Shaping a nanobody against a DUF1963 domain-containing protein

The target, a DUF1963 domain-containing protein: MGASGWEYFVPYQDDLGAALAALRQKVFEAQDYYWDEDEDEDDGDGLRPRPATIDGLWEDERVQEEGTHSILDMHRVLRPGEDPDYGTVQPVQPAEAHRLTGTDRPARAHVQLMEPLAERRWFGRCAVLHDAEGRPQEIWFWGFSGD

The starting nanobody, numbered sequentially along its chain: EVQLVESGGGLVQAGGSLRLFCAASGFSISRAVMAWLRQAPGKRREWVADIPDEELINYADSVKDRFTISRDNAKNTVSLQMNSLKPEDTAIYFCARVKYLPGFRREDPDENYSYWGQGTQVTVSS

Predicted complex (target, then binder):
Amino acid sequence: MGASGWEYFVPYQDDLGAALAALRQKVFEAQDYYWDEDEDEDDGDGLRPRPATIDGLWEDERVQEEGTHSILDMHRVLRPGEDPDYGTVQPVQPAEAHRLTGTDRPARAHVQLMEPLAERRWFGRCAVLHDAEGRPQEIWFWGFSGD
Amino acid sequence: EVQLVESGGGLVQAGGSLRLFCAASGFSISRAVMAWLRQAPGKRREWVADIPDEELINYADSVKDRFTISRDNAKNTVSLQMNSLKPEDTAIYFCARVKYLPGFRREDPDENYSYWGQGTQVTVSS
Repeated sequence: MGASGWEYFVPYQDDLGAALAALRQKVFEAQDYYWDEDEDEDDGDGLRPRPATIDGLWEDERVQEEGTHSILDMHRVLRPGEDPDYGTVQPVQPAEAHRLTGTDRPARAHVQLMEPLAERRWFGRCAVLHDAEGRPQEIWFWGFSGD
Repeated sequence: EVQLVESGGGLVQAGGSLRLFCAASGFSISRAVMAWLRQAPGKRREWVADIPDEELINYADSVKDRFTISRDNAKNTVSLQMNSLKPEDTAIYFCARVKYLPGFRREDPDENYSYWGQGTQVTVSS
């Protein structure tokens, strides 16, 4: 994910949706997302406070226009057969991984081959990455921000 | 002040065509997801189409292949080309900006869109 995207590697777990939820919370608590702190100050305040909750981000007009440039733009992981939509994470399927990398058990070394699968703003991807013995090791979440 | 102003509605015979326009002011549409919705007499407002800042376009099944949504970022406008119009397309058409992209629910317009115009009436006679 060069200059125009976001990416995260998290420890593997069986429930990709739970992994997404945990990652979103971690990113939110770390304030690791785009937030325009400057205001046009009629009252001279200077800085806008960050929202107290993830849902509160989407009440902000600048976030509605720009997104967060982070995993916080994503709200759920797709089940097999579901079509992508705004804010969904589409897992890489084994056949898709095999076509791109030559294996249905990709590893960190293969991420560059799969990176182009995230080609549209608001649509994220994830992949289970494997260790040298072919066991699940990590989940890679990534997306395209367009900036 | 954010405003959306729809235009281009009118009376047309079944099988005819109309093009609607939505002029936005007070914000740039260039990075927004914009939508058209409609409200037929006695019905609740329903989603028609939406268009992101990229080329992934979505249509309601009832209008697919007949309607085309497009955007002109330089003019800050969104358009809806409506071909092969049917009497059931009779409605007030509204332009809106999508507010809650994560968890966007097209069928629940009151929570998922910000900023509505007055709408423009489309009437299709048989």

All structures and binding effects here are predicted by computer, and none is measured in a laboratory.

Q: Is a mutant with arginine 31 to glycine and serine 114 to tyrosine predicted to weaken or strengthen the binder's association with the target?

A: Weaken it greatly, so the starting design remains the reference. Binder Arg31 forms a salt bridge with target Glu66 and hydrogen bonds with Arg121 and Ser145, while Ser114 only grazes target Gln64. The mutant cannot be placed reliably. Losing the salt bridge may matter, but so may the bulky tyrosine.

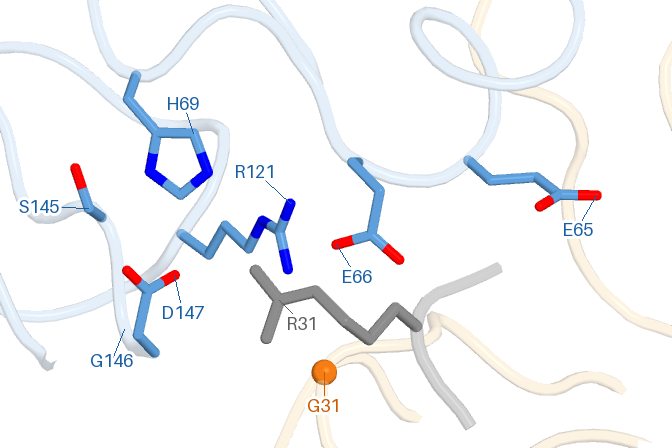
Arginine 31 to glycine near target Glu66 and Arg121, with the old side chain gray, the new orange and target residues blue. These views use one predicted model apiece and draw its polar contacts as dashes; only those that persist from model to model count as bonds in the text.

Q: Is the predicted effect of lysine 99 to arginine and proline 102 to glycine on affinity enhancing, neutral or detrimental?

A: Strongly detrimental. In the reference, binder Lys99 pairs with target Glu59, and Pro102 rests against target Trp58, Asp73 and His75. No dependable complex emerges, perhaps because glycine removes that packing and loosens the CDR3 loop.

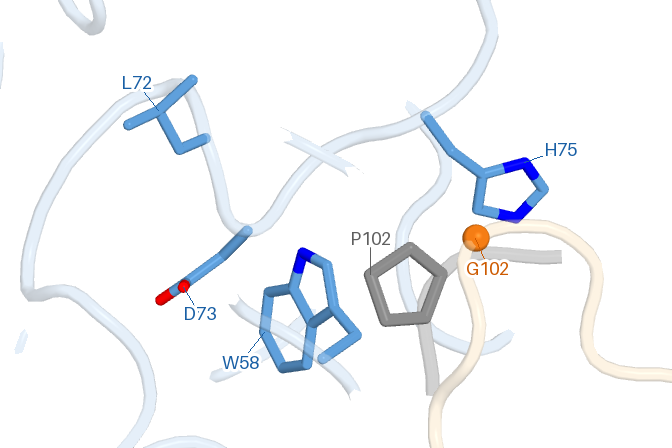
Proline 102 to glycine near target Trp58, Asp73 and His75.

Q: Briefly, what do arginine 31 to glycine and tyrosine 100 to proline mean for predicted binding?

A: They impair it. The binder again gives up its salt bridge to target Glu66, along with the ring that lies against target Trp58 and Glu59. Proline may also distort the loop, though the mutant's placement is too uncertain to tell.

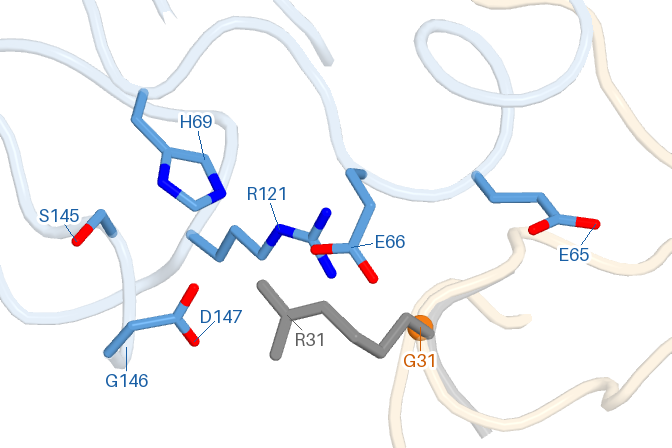
Arginine 31 to glycine, laid onto the reference pose, near target Glu66 and Arg121.

Q: What are leucine 101 to tryptophan and phenylalanine 104 to isoleucine expected to do to binding?

A: Likely diminish it. Both original side chains lean on target Tyr86, and Leu101 also meets target Trp122. The replacements are hydrophobic too, which suggests that shape matters, but there is no trustworthy structure to check.

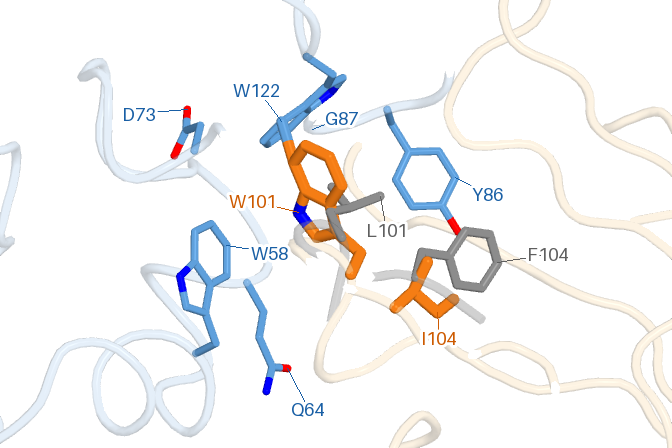
Leucine 101 to tryptophan and phenylalanine 104 to isoleucine near target Tyr86 and Trp122.

Q: Is predicted binding enhanced by aspartate 50 to methionine, proline 102 to leucine and serine 114 to asparagine?

A: No, sharply diminished. Methionine cannot reproduce the hydrogen bond from binder Asp50 to target Tyr86, and leucine lacks proline's rigidity. Either could explain why the mutant finds no convincing fit.

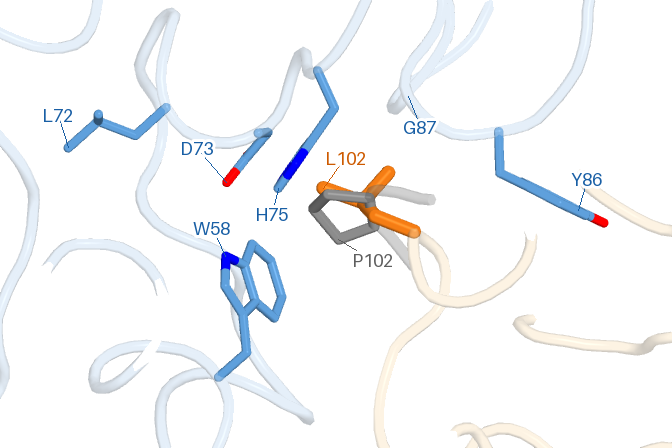
Proline 102 to leucine near target Trp58, Asp73 and His75.

Q: Are lysine 99 to arginine, tyrosine 100 to leucine and glycine 103 to glutamate predicted to hurt or help binding?

A: Neither, so the reference stays. The binder shifts, and its Leu100 takes over target Tyr86 and Trp122 from its Leu101. Position 99 trades a salt bridge with target Glu59 for a hydrogen bond to Gln64, and position 103 loses its backbone bond to target His75. Gains and losses appear to cancel.

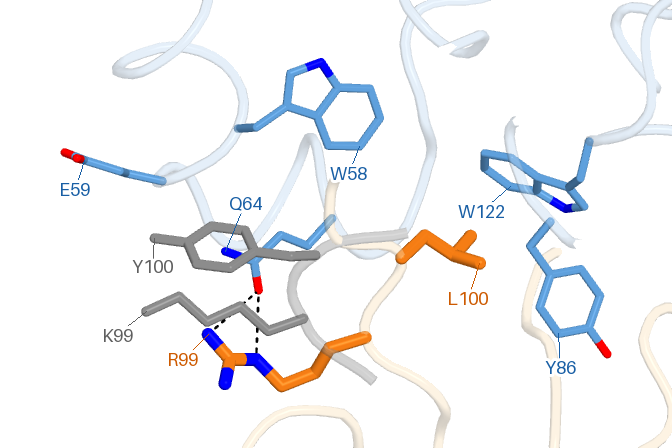
Tyrosine 100 to leucine and lysine 99 to arginine near target Glu59, Gln64, Tyr86 and Trp122.

Q: Do valine 33 to isoleucine and proline 52 to leucine weaken or strengthen the modelled association?

A: They strengthen it, and this mutant becomes the reference. Both positions, in CDR1 and CDR2 respectively, keep touching target Tyr86 and now reach Trp122. Larger aliphatic side chains plausibly fill the space beside these rings better. Binder Leu101 leaves the same two rings, while Tyr100 gains contact with target Asp73 and Gly87.

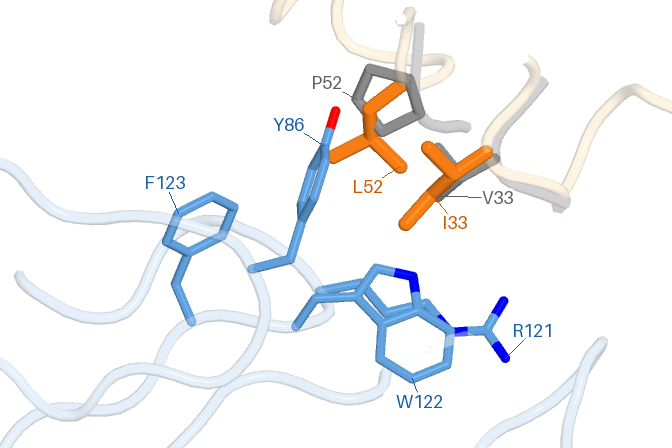
Proline 52 to leucine and valine 33 to isoleucine near target Tyr86 and Trp122.

Q: How would you classify the predicted effect of lysine 99 to histidine and arginine 106 to valine on affinity: enhancing, neutral or detrimental?

A: Highly detrimental. Binder Lys99 and Arg106 form salt bridges with target Glu59 and Asp85. Valine is uncharged and histidine mostly so, so both bridges are presumably lost, although the bound arrangement is unresolved.

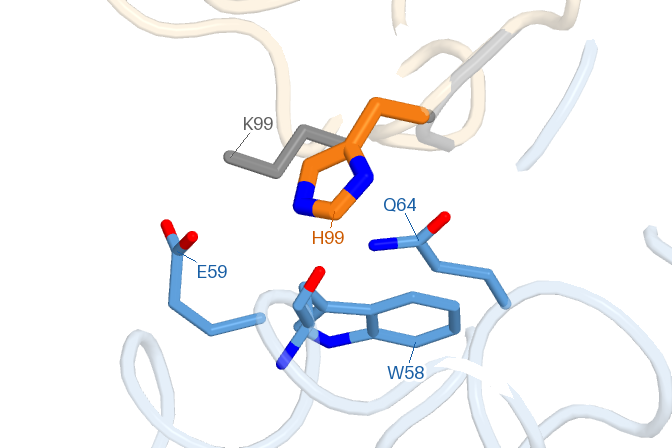
Lysine 99 to histidine, laid onto the reference pose, near target Trp58, Glu59 and Gln64.

Q: In short, how do aspartate 50 to serine and leucine 52 to threonine affect computed binding?

A: They impair it. Binder Ser50 loses aspartate's hydrogen bond to target Tyr86, and Thr52 keeps that tyrosine but no longer reaches target Trp122. Both side chains seem too short for this aromatic patch.

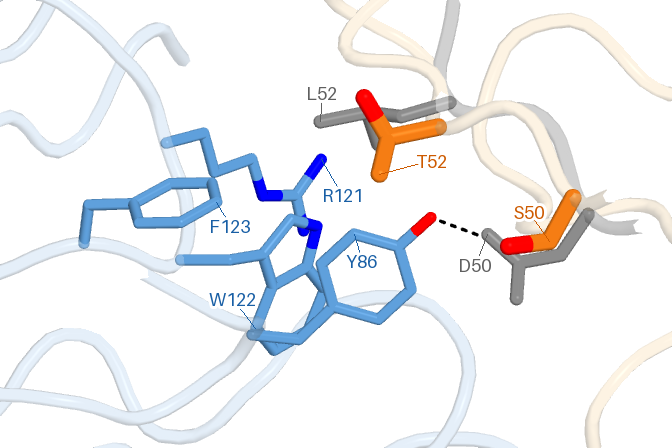
Leucine 52 to threonine and aspartate 50 to serine near target Tyr86 and Trp122.

Q: What are leucine 52 to arginine and leucine 101 to threonine likely to do to predicted binding?

A: Diminish it. Binder Arg52 loses target Trp122 and brings a positive charge close to target Arg121, which probably repels it. Thr101 still touches target Trp58, as leucine does, but the binder's salt bridge to Glu59 disappears.

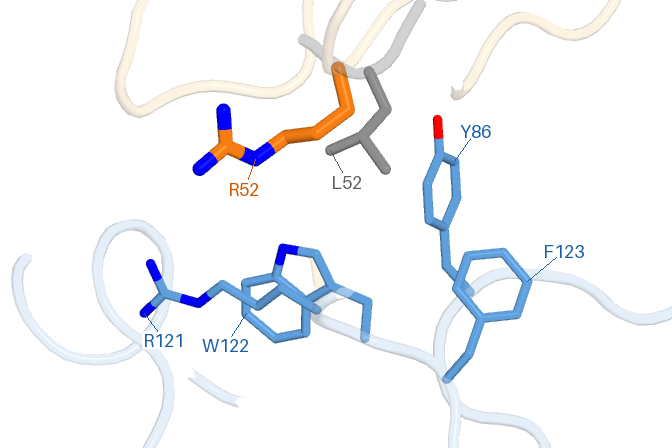
Leucine 52 to arginine near target Tyr86, Arg121 and Trp122.

Q: Is modelled binding enhanced by leucine 52 to glycine, arginine 97 to tyrosine and tyrosine 100 to leucine?

A: No, greatly diminished. Binder Gly52 gives up nearly all packing against target Tyr86 and Trp122. Tyr97 still bonds to target Gln64, but removes a positive charge beside an acidic helix. Leu100 keeps target Trp58, Tyr86 and Trp122 while losing tyrosine's hydrogen bonds to the backbone of Asp73 and Gly87. Any of these could contribute.

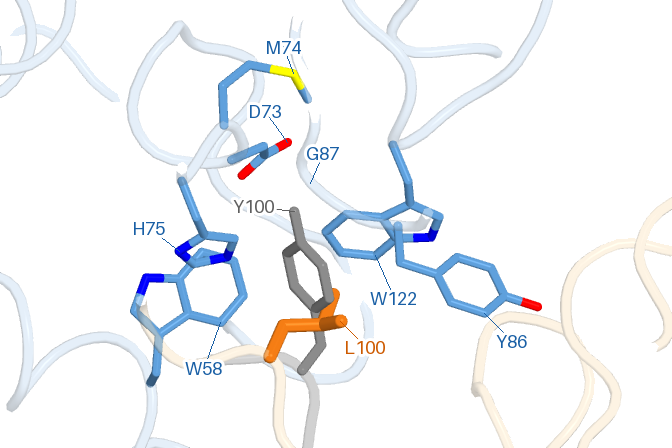
Tyrosine 100 to leucine near target Trp58, Asp73, Tyr86, Gly87 and Trp122.

Q: Would you say leucine 56 to phenylalanine and tyrosine 100 to leucine hurt or help predicted binding?

A: They help, and both enter the reference. Binder Phe56 meets the same target residues as leucine, Tyr86, Arg120 and Phe123, and its flat ring may suit them better. Leu100 again sheds tyrosine's hydrogen bonds, but its backbone now bonds to target Gln64. Since Leu100 also appears in a neutral mutant and a much poorer one, its own contribution is unclear.

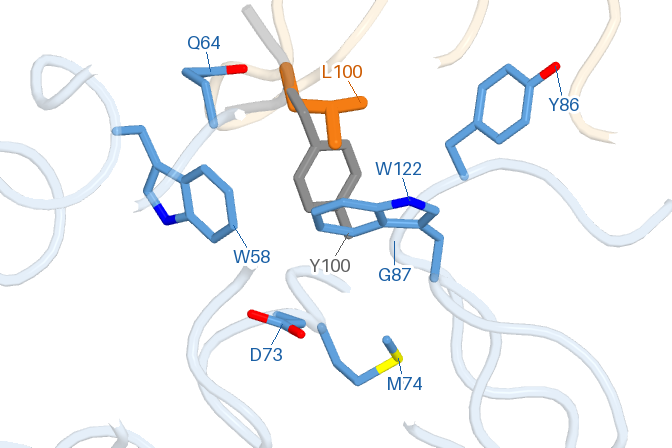
Tyrosine 100 to leucine near target Trp58, Gln64, Tyr86 and Trp122.

Q: Do lysine 99 to arginine, glycine 103 to glutamine and glutamate 107 to aspartate weaken or strengthen the predicted association?

A: They strengthen it, and all three carry forward. Binder Lys99 by now only skims the target, whereas Arg99 forms a salt bridge with target Glu61, taking over from binder Arg97, and lies against target Gln64. Gln103 settles against target His75, which glycine hardly reaches. The longer side chains may explain the gain, since position 107 makes no lasting contact before or after.

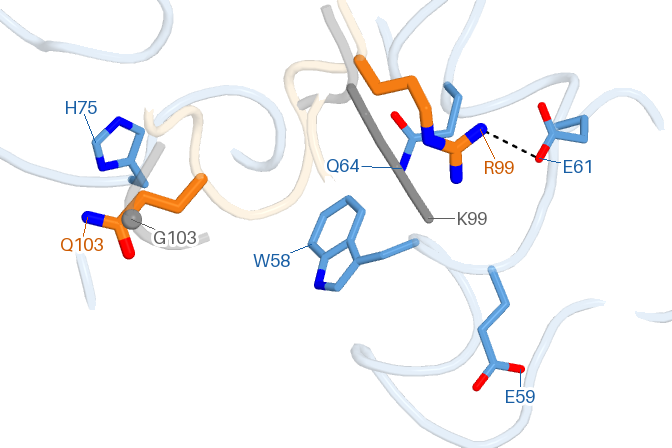
Lysine 99 to arginine and glycine 103 to glutamine near target Glu61, Gln64 and His75.

Q: For computed affinity, are aspartate 50 to isoleucine, glutamate 55 to aspartate and asparagine 58 to tryptophan enhancing, neutral or detrimental?

A: Severely detrimental. Binder Asp55 preserves a salt bridge with target Arg120, and the new tryptophan covers target Asp85, Tyr86 and Phe123. However, Tyr86 loses its hydrogen bond to binder position 50 and its packing with Leu52 and Phe56. The large ring may displace useful neighbours.

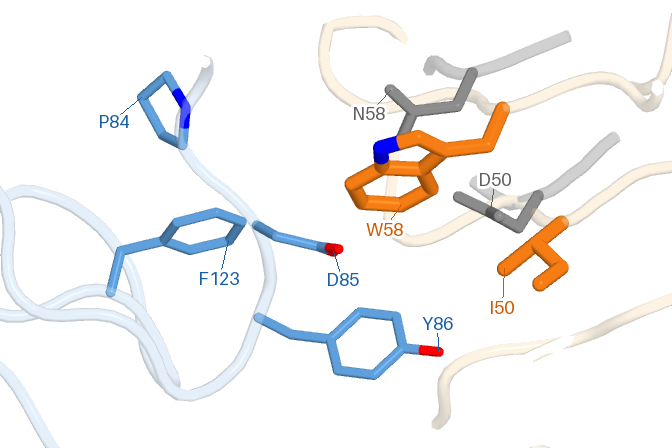
Asparagine 58 to tryptophan and aspartate 50 to isoleucine near target Asp85, Tyr86 and Phe123.

Q: Briefly, what do isoleucine 51 to phenylalanine and phenylalanine 56 to serine do to modelled binding?

A: They impair it. Binder position 51 scarcely meets the target either way. Ser56 leaves target Tyr86, Arg120 and Phe123 almost untouched, and binder Asp53 and Glu55 lose their salt bridges to Arg120. The missing ring at 56 is the likelier cause.

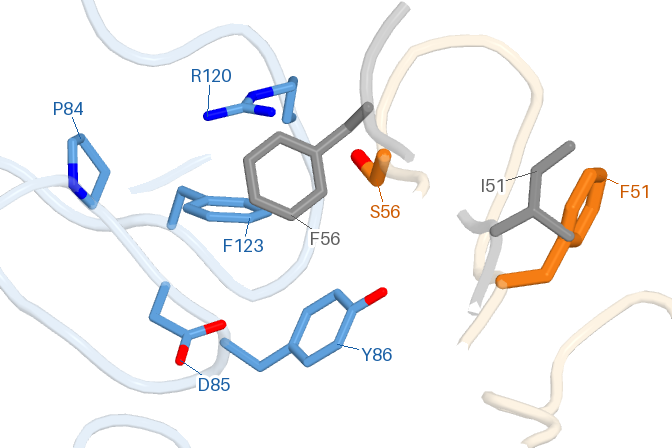
Phenylalanine 56 to serine and isoleucine 51 to phenylalanine near target Tyr86, Arg120 and Phe123.

Q: What are phenylalanine 56 to leucine and leucine 101 to isoleucine expected to do to binding?

A: Likely diminish it. Binder Leu56 retains only target Phe123. Leu101 nestles against target Trp58, Val63 and Asp73 and bonds through its backbone to Gln64, whereas Ile101 merely brushes the surface. Branching nearer the backbone may unsettle the loop, as binder Arg99 also loses its salt bridge.

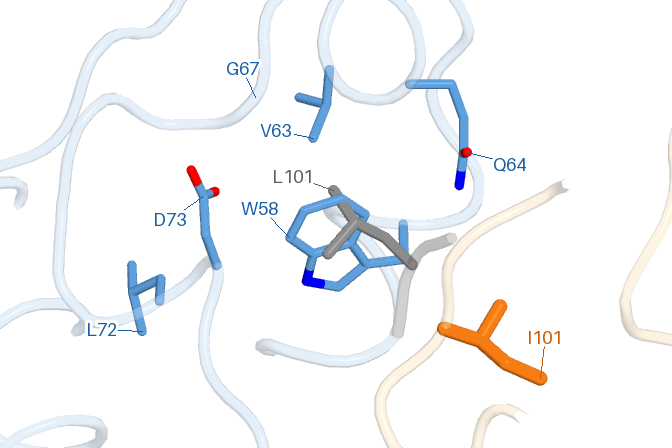
Leucine 101 to isoleucine near target Trp58, Val63, Gln64 and Asp73.

The best design combines valine 33 to isoleucine, proline 52 to leucine, leucine 56 to phenylalanine, lysine 99 to arginine, tyrosine 100 to leucine, glycine 103 to glutamine and glutamate 107 to aspartate. Its interface is modelled with confidence, and it is predicted to bind far better than the start.

Its sequence: EVQLVESGGGLVQAGGSLRLFCAASGFSISRAIMAWLRQAPGKRREWVADILDEEFINYADSVKDRFTISRDNAKNTVSLQMNSLKPEDTAIYFCARVRLLPQFRRDDPDENYSYWGQGTQVTVSS

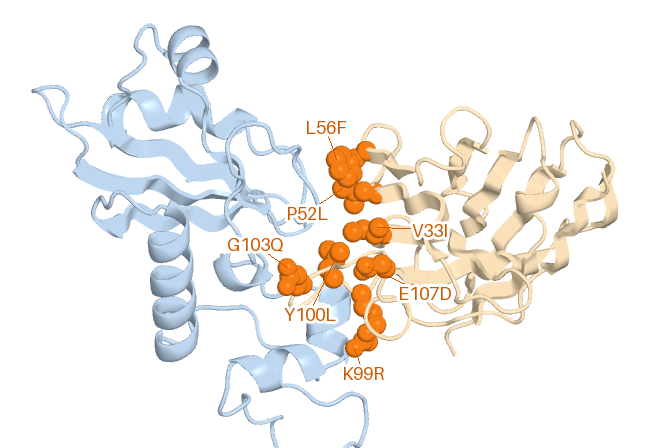
The final complex, with the target pale blue, the binder pale orange and side chains that differ from the start as orange spheres.

Because the substitutions come in groups, each position's preference is an inference. The predictions favor hydrophobic cover for target Tyr86, Trp122 and Phe123, supplied by sizeable aliphatic side chains at binder positions 33, 52 and 100 and phenylalanines at 56 and 104, with Asp50 hydrogen bonding to that tyrosine. They also favor binder Leu101 and Pro102 against target Trp58, and glutamine at 103 against target His75.

Around this core, they favor complementary charges: binder arginines at 31, 99 and 106 facing target Glu66, Glu61 and Asp85, another at 97 beside target Glu65, and acidic residues at 53 and 55 facing target Arg120. They disfavor mutants that remove those positive charges, replace Asp50 or Pro102, reshape Leu101, shrink 56, crowd binder position 58, or put a small or positively charged residue at 52.